# Reading a nanobody interface on a nuclease-like domain

The target was a Phage-Barnase-EndoU-ColicinE5/D-RelE like nuclease 2 domain-containing protein: MRRLSDYADRDIRLTDERLEHIEQRSEMKGQIDRIEETLQKPDDIRKSEQDEDVFLYYRQYDETRVTEKYLLVVVKIGVDSPFVITAFYTDRIKSGTVVDVE

The starting binder was a nanobody of 124 residues: QVQLQESGGGLVQAGGSLRLSCAASGRAYILVNVGWFRQAPGKEREFVAAINLARGNTYDADSVKGRFAISRDNAKNTVYLQMNSLKPEDTAVYYCAADLRARISTDESAYAYWGQGTQVTVSS

Modelled complex:
């Protein structure tokens, strides 16, 4: 189990089970550093419309192994310690409430 | 939703001390910064002090530096403002405010969550 940090220096857990699931996509193998960079320096954060405790951290990358240029890291920030639900590359920022982090 | 509730206001003589409390409830676990603003009658609301809940760093307005100290108790979801060496010009309604920003802001427009305020009156 790994502990990552976000822009607010909150501890975000990444379990071995979640990382294994993320890395089932070949373009996500070896991407832990980008996952943490996206948490620490997101370009955009949205609050999920489906679950108010789920936050969508996006960061654009110029070079990926796919056509999609945004890394999305999906995080649960609830009563328990925050954790990464999943992460993957996407070409769309989902609708949701913008979180103003500056 | 997040609710902020101030307490600890009251009447105190000049030179005295008060401690204000700001208790956060509801989805308080999302908050990043918590701070205090104050508004005296006929004046604009002004920044007093703020703290980043995770890092613990603080920022104080020049007018209160060395006299006021902000602190937190994350287990209780509570932020405190210790006010020492109080002066009549500290008389105001004190508001607790909170945001999700990466860095502490002194601009009230940056704060998304607000308490209802608590009166502090400093007599000579």
């Amino acid at each position: 189990m790994r502990r990552l940090s976000d822009y607010a220096d909150r501890d975000i857990r990444l379990t071995d089970e979640r990382l294994e699931h993320i890395e089932q996509r070949s373009e996500m193998k070896g991407q832990i550093d980008r996952i943490e960079e996206t948490l620490q320096k997101p370009d955009d954060i949205r609050k999920s419309e489906q679950d108010e405790d789920v936050f969508l951290y996006y960061r654009q990358y110029d070079e990926t192994r796919v056509t999609e240029k945004y890394l999305l890291v999906v995080v649960k920030i609830g009563v328990d310690s925050p954790f990464v639900i999943t992460a993957f590359y996407t070409d769309r920022i989902k609708s949701g409430t913008v979180v103003d982090v500056e | 939703q997040v609710q902020l509730q101030e307490s600890g206001g009251g009447l105190v003589q000049a030179g005295g001390s008060l401690r204000l409390s700001c208790a956060a409830s509801g989805r308080a676990y999302i908050l990043v910064n918590v701070g205090w603003f104050r508004q005296a009658p006929g004046k604009e609301r002004e920044f007093v002090a703020a703290i980043n809940l995770a890092r613990g760093n603080t920022y104080d307005a020049d007018s209160v530096k060395g006299r006021f100290a902000i602190s937190r108790d994350n287990a209780k979801n509570t932020v405190y403002l210790q006010m020492n060496s109080l002066k009549p010009e500290d008389t105001a309604v004190y508001y607790c405010a909170a945001d999700l920003r990466a860095r502490i802001s002194t601009d009230e427009s940056a704060y998304a969550y607000w308490g209802q305020g608590t009166q502090v009156t400093v007599s000579s």

The site joined the target's Tyr7 to Arg10 segment, its Glu52 to Phe55 and Ile77 to Pro82 stretches, and its acidic tail, Val99 to Glu102. The binder's CDR1 faced the two middle stretches and Tyr7 to Arg10, CDR2 lay near Asp9, and CDR3 met Tyr7 and the tail. Numbering runs sequentially along each chain, without an antibody scheme. All structures and binding outcomes here were computed, and none was measured.

## The CDR1 and CDR3 footholds

Against the target, the design changing binder Tyr29 to Ser was predicted to perform worse than the running best, then the starting nanobody. Tyrosine had hydrogen-bonded to the target's Asp53 and rested against Ile77, Gly78 and Val79. Serine made only a hydrogen bond to the Gly78 backbone. Binder Ile30 and Ala54 picked up contacts, but apparently too little to replace the ring.

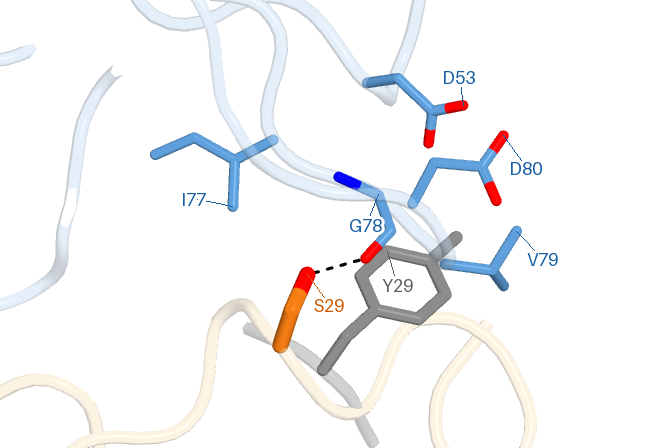
Binder Tyr29 to Ser beside target Asp53 and Ile77 to Asp80, with the old side chain gray, the new one orange and target residues blue. Each close-up shows one of several predicted models, with close polar atoms joined by dashes; the description keeps to bonds found in a majority of the models.

The binder was changed from Leu100 to Phe, and what followed for predicted binding was a large impairment. Leucine had touched the target's Val99 while its backbone hydrogen-bonded to Tyr7. With phenylalanine, the binder could not be placed reliably, so the idea that the rigid ring lacked room remained a guess.

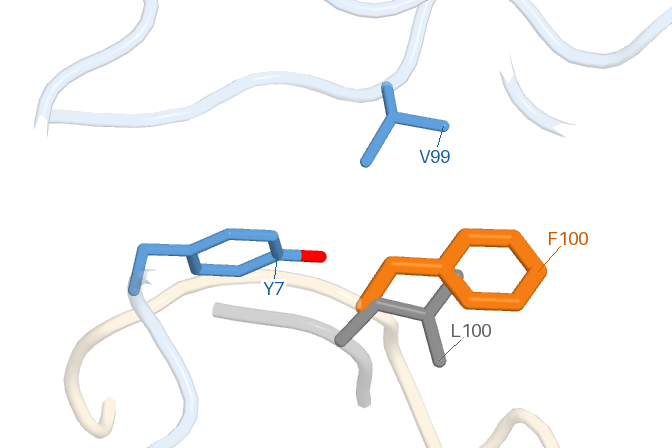
Binder Leu100 to Phe, with target Tyr7 and Val99.

The effect of binder Ile30 to Asp on modelled binding was strongly negative. Isoleucine had leaned on the target's Phe55, with a backbone hydrogen bond to Arg10. The edited complex had no dependable arrangement. Burying a carboxylate against an aromatic ring is costly, which may be the reason.

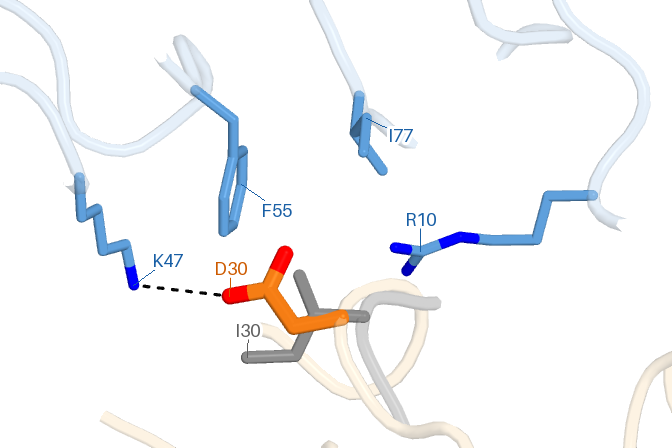
Binder Ile30 to Asp, with target Arg10, Lys47, Phe55 and Ile77.

## Around the target's Arg10, Glu102 and Asp53

The predicted effect of binder Ala54 to Tyr, judged against the running best, was a large improvement. Alanine had only grazed the target's Ala8 and Asp9, whereas tyrosine lay against Arg10. An aromatic face suits arginine's long chain and flat charged group, and probably covered surface that a methyl could not reach. This design became the running best.

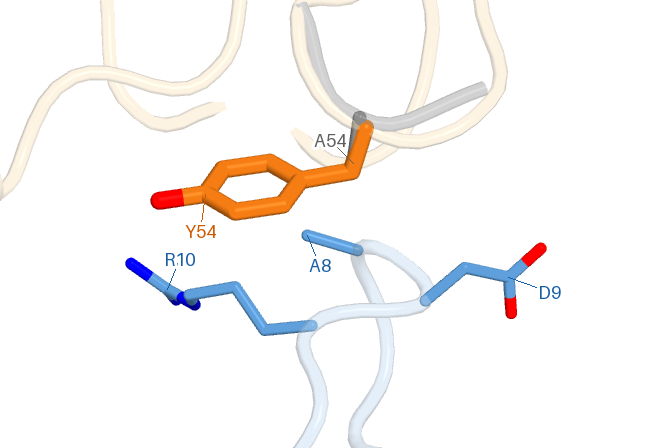
Binder Ala54 to Tyr, with target Ala8, Asp9 and Arg10.

Binding-wise, the design changing binder Arg103 to Trp was predicted to be about unchanged. Arginine had brushed the target's Glu102, and tryptophan found no lasting partner. The position seemed to contribute little, and Arg103 stayed.

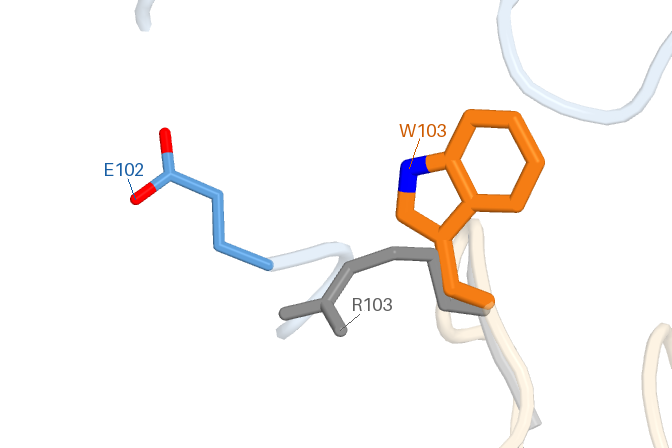
Binder Arg103 to Trp, with target Glu102.

Changing binder Tyr29 to Phe made predicted binding much weaker. The ring still met the target's Ile77, Gly78 and Val79, and binder Tyr54 gained contact with Ala8, but the hydrogen bond and other contact with Asp53 disappeared. Serine had lost these too. Together the designs suggested that both ring and hydroxyl mattered.

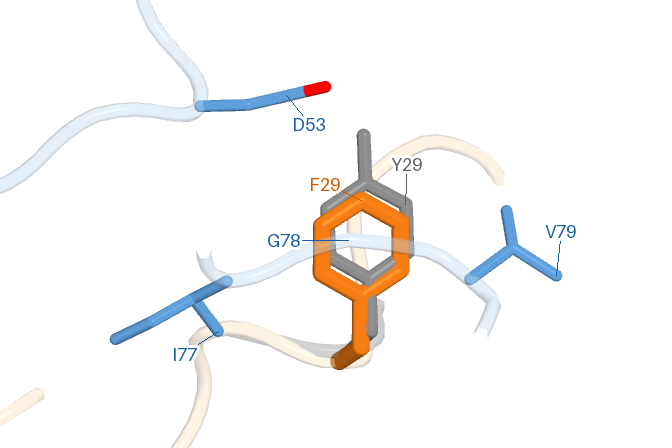
Binder Tyr29 to Phe, with target Asp53, Ile77, Gly78 and Val79.

## The target's tail and its Tyr7 segment

The design changing binder Ala102 to Pro was predicted to perform far worse than the running best. Alanine had touched the target's Tyr7 and formed a backbone-to-backbone hydrogen bond with Val101. Proline touched both residues but lost that bond. Its nitrogen has no hydrogen to donate, a likely cause of the damage.

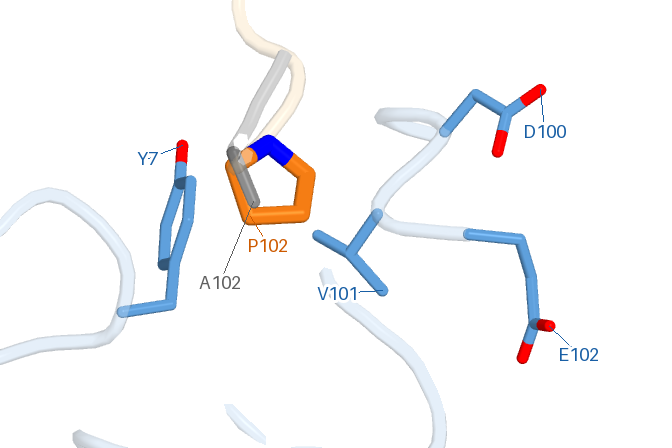
Binder Ala102 to Pro, with target Tyr7, Asp100, Val101 and Glu102.

The binder was changed from Arg55 to Gly, and a large impairment of modelled binding followed. Arginine had formed a salt bridge with the target's Asp9 and a hydrogen bond to the Tyr7 backbone. Glycine made neither, and binder Ile30 also left the target's Phe55. New contacts from binder Tyr54 to Ala8 and Asp9 evidently did not compensate.

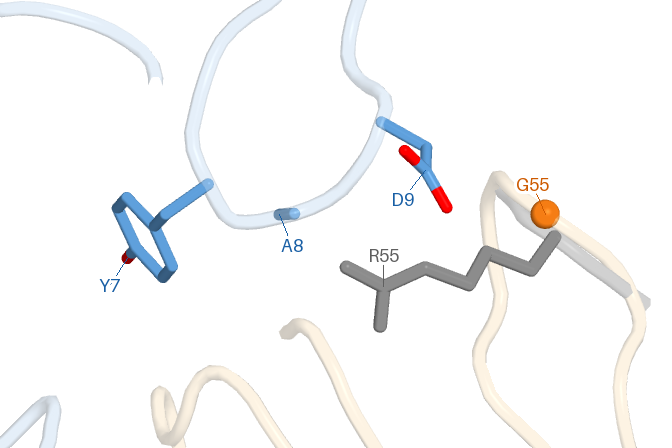
Binder Arg55 to Gly, with target Tyr7, Ala8 and Asp9.

The effect of binder Arg101 to Pro on predicted binding was strongly negative. Arginine had formed salt bridges with the target's Asp100 and Glu102. With proline, no trustworthy complex emerged. The edit both removed a charge and restricted the backbone, and these possible causes could not be separated.

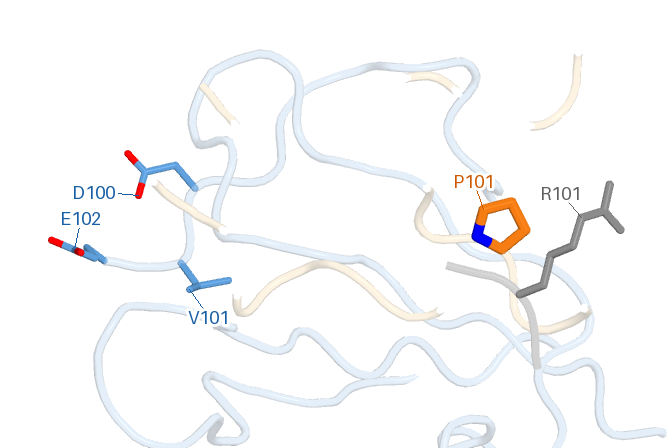
Binder Arg101 to Pro, with target Asp100, Val101 and Glu102.

Judged against the running best, the computed effect of binder Ala102 to Gly was roughly neutral. Glycine gave up contact with the target's Tyr7 but, unlike proline, preserved the backbone bond to Val101. That bond therefore seemed more important than the methyl group. Alanine was retained.

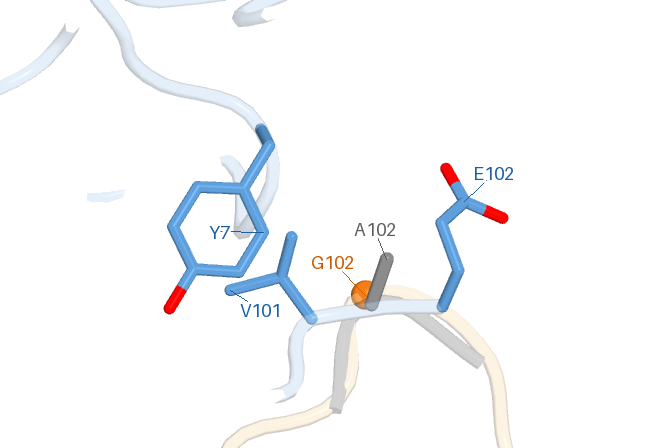
Binder Ala102 to Gly, with target Tyr7, Val101 and Glu102.

In predicted binding, the design changing binder Ala102 to Arg was improved. Arginine kept alanine's contact with the target's Tyr7 and its backbone bond to Val101. It added a salt bridge with Glu102 and a hydrogen bond to the Gln40 backbone, while binder Tyr54 gained contact with Asp9. A long, positive side chain plausibly suited the acidic tail. This design, carrying Tyr54 and Arg102, became the running best.

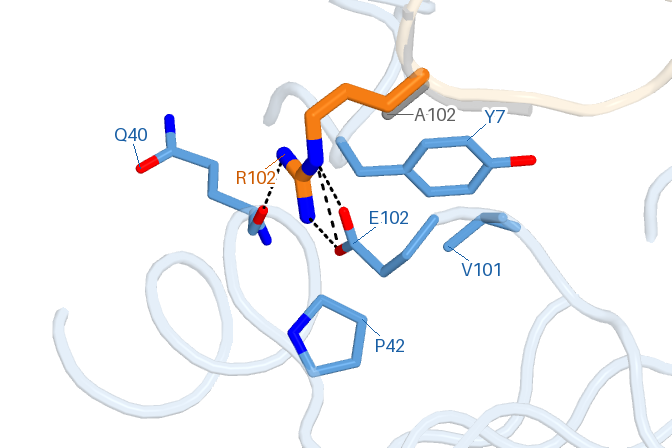
Binder Ala102 to Arg, with target Tyr7, Gln40, Pro42, Val101 and Glu102.

## CDR2 and CDR3 beside the target's Tyr7 and Asp9

Changing binder Arg55 to Lys made modelled binding weaker. Lysine still touched the target's Asp9 but lost the salt bridge, the Ala8 contact and the bond to the Tyr7 backbone. Positive charge alone seemed insufficient. Arginine's broad guanidinium group can donate hydrogen bonds to separate partners more readily than lysine's single amine.

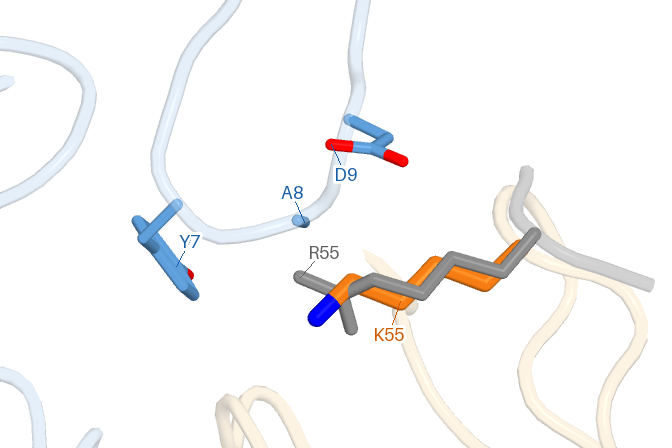
Binder Arg55 to Lys, with target Tyr7, Ala8 and Asp9.

Tried again with Arg102 in place, the edit of binder Arg55 to Gly was predicted to perform far worse than the running best. Glycine held none of arginine's contacts with the target's Tyr7, Ala8 and Asp9, and binder Tyr54 lost touch with Asp9. The added CDR3 contacts had apparently not made Arg55 dispensable.

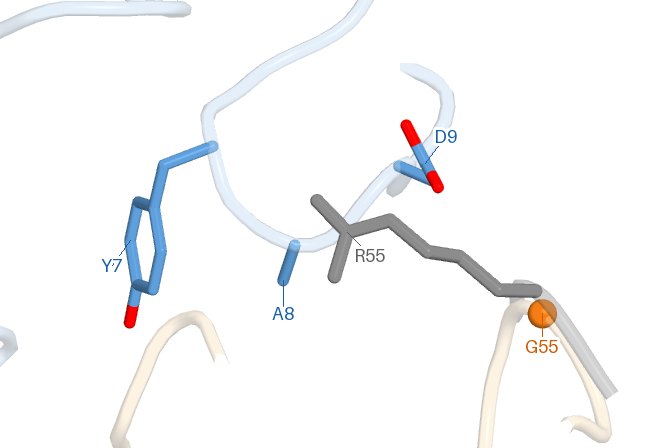
Binder Arg55 to Gly, with target Tyr7, Ala8 and Asp9.

The binder was changed from Arg55 to Thr, and predicted binding was greatly impaired. Threonine touched the target's Asp9 without either of arginine's polar links, and binder Tyr54 again lost its Asp9 contact. Lysine's milder penalty suggested that length or charge recovered part of what arginine offered.

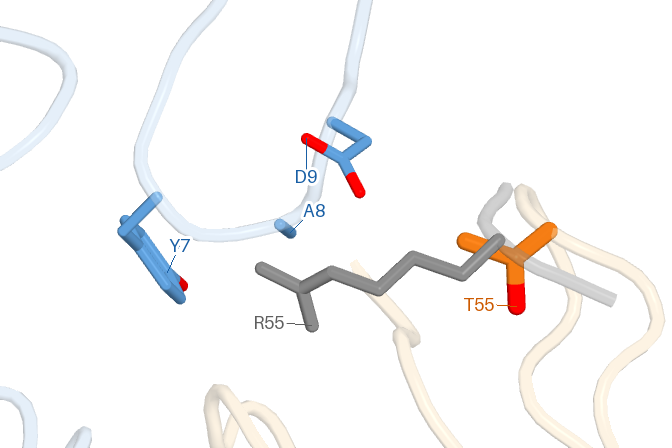
Binder Arg55 to Thr, with target Tyr7, Ala8 and Asp9.

The effect of binder Leu100 to Gly on computed binding was strongly negative. The backbone bond to the target's Tyr7 survived, but the Val99 contact went. Binder Ile30 also lost its bond to Arg10, and binder Arg101 lost its Val101 contact and its bond to the Glu102 backbone. These scattered losses, together with the phenylalanine result, suggested that leucine was the size needed to support the loops.

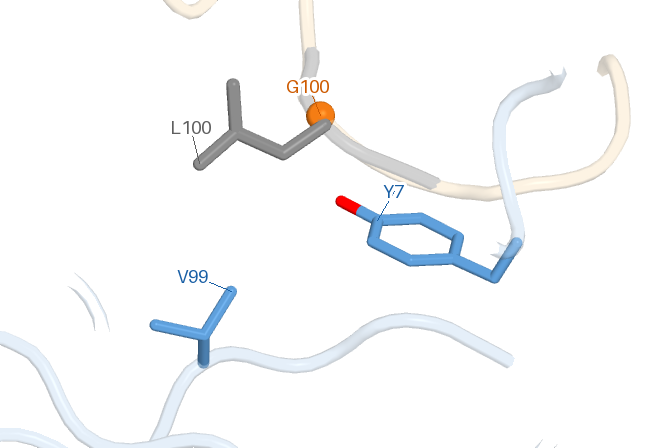
Binder Leu100 to Gly, with target Tyr7 and Val99.

## The CDR1 edge and the CDR3 contact with the tail

Judged against the running best, the predicted effect of binder Arg27 to Tyr was about neutral. Arginine had formed salt bridges with the target's Glu52 and Asp53 and a hydrogen bond to the Glu52 backbone. Tyrosine instead spread across Glu52, Asp53, Gly78 and Val79. The backbone of binder Gln1 gained a bond to Glu52, while binder Tyr54 left Asp9. Broader contact may have offset the lost charge, and Arg27 stayed.

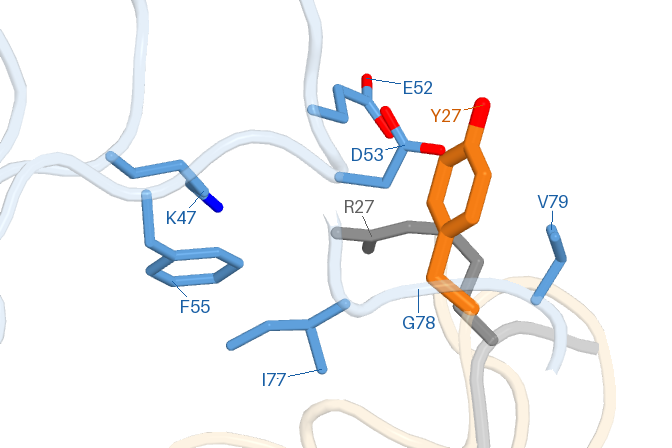
Binder Arg27 to Tyr, with target Glu52, Asp53, Gly78 and Val79.

In modelled binding, the design changing binder Arg102 to Ile was severely impaired. Isoleucine touched the target's Tyr7 and Val101 and kept the backbone bond, but lost the links to Gln40 and Glu102. Since alanine and glycine had managed without those links, the size of the drop hinted that a branched, nonpolar side chain also fitted poorly.

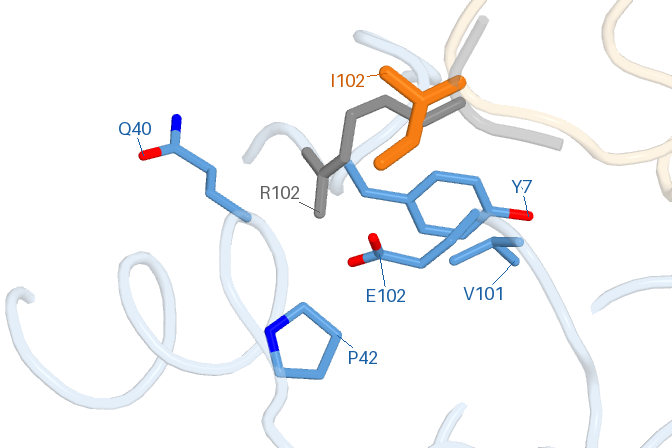
Binder Arg102 to Ile, with target Tyr7, Gln40, Pro42, Val101 and Glu102.

Changing binder Ala28 to Thr made predicted binding stronger. Both residues only skimmed the target's Gly78, and binder Leu100 lost its contact with Val99, so the contacts did not explain the gain. This design became the running best.

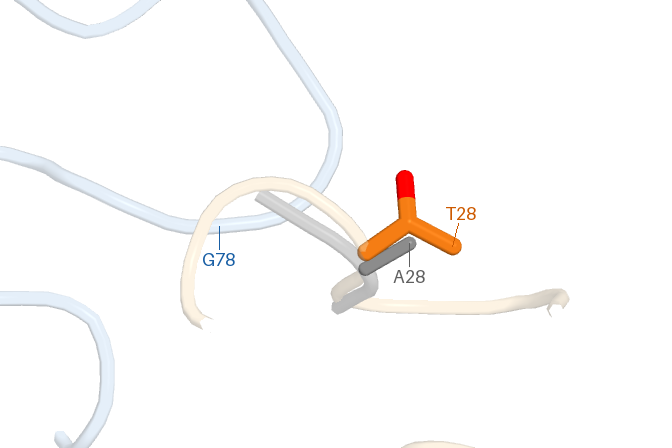
Binder Ala28 to Thr, with target Gly78.

## What the target wants from a binder

The best design overall carried Ala28 to Thr, Ala54 to Tyr and Ala102 to Arg. Its interface was modelled with confidence, and it was predicted to bind far better than the start.

Its sequence was: QVQLQESGGGLVQAGGSLRLSCAASGRTYILVNVGWFRQAPGKEREFVAAINLYRGNTYDADSVKGRFAISRDNAKNTVYLQMNSLKPEDTAVYYCAADLRRRISTDESAYAYWGQGTQVTVSS

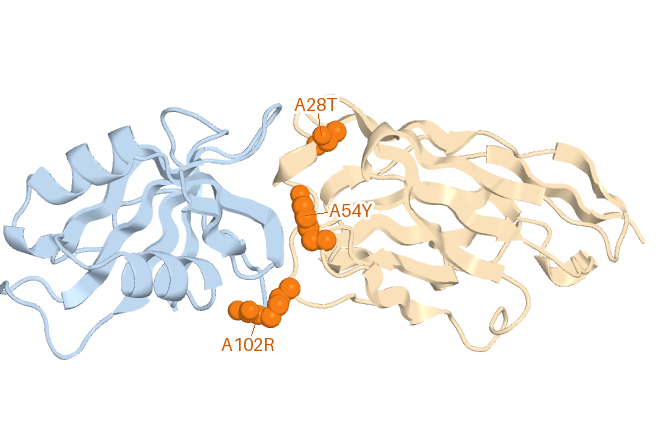
The whole final complex, with the target pale blue, the binder pale orange and the side chains that differ from the start as orange spheres.

In CDR2, the predictions favored tyrosine at binder position 54, over the target's Arg10, and arginine at 55, linking Asp9 with the Tyr7 backbone. In CDR3, they favored leucine at 100 and arginines at 101 and 102 facing the acidic tail, with the backbone of 102 free to bond to the target's Val101.

In CDR1, they favored threonine at 28, tyrosine at 29 and nonpolar isoleucine at 30 against the target's Phe55. In the final model, binder Tyr29 lay along the target's Gly78 to Pro82 without its earlier Asp53 bond, so the reason for preferring it remained uncertain. Binder positions 27 and 103 each tolerated an aromatic replacement.

The predictions argued against serine or phenylalanine at binder position 29, aspartate at 30, any tested replacement for Arg55, glycine or phenylalanine at 100, proline at 101 or 102, and isoleucine at 102.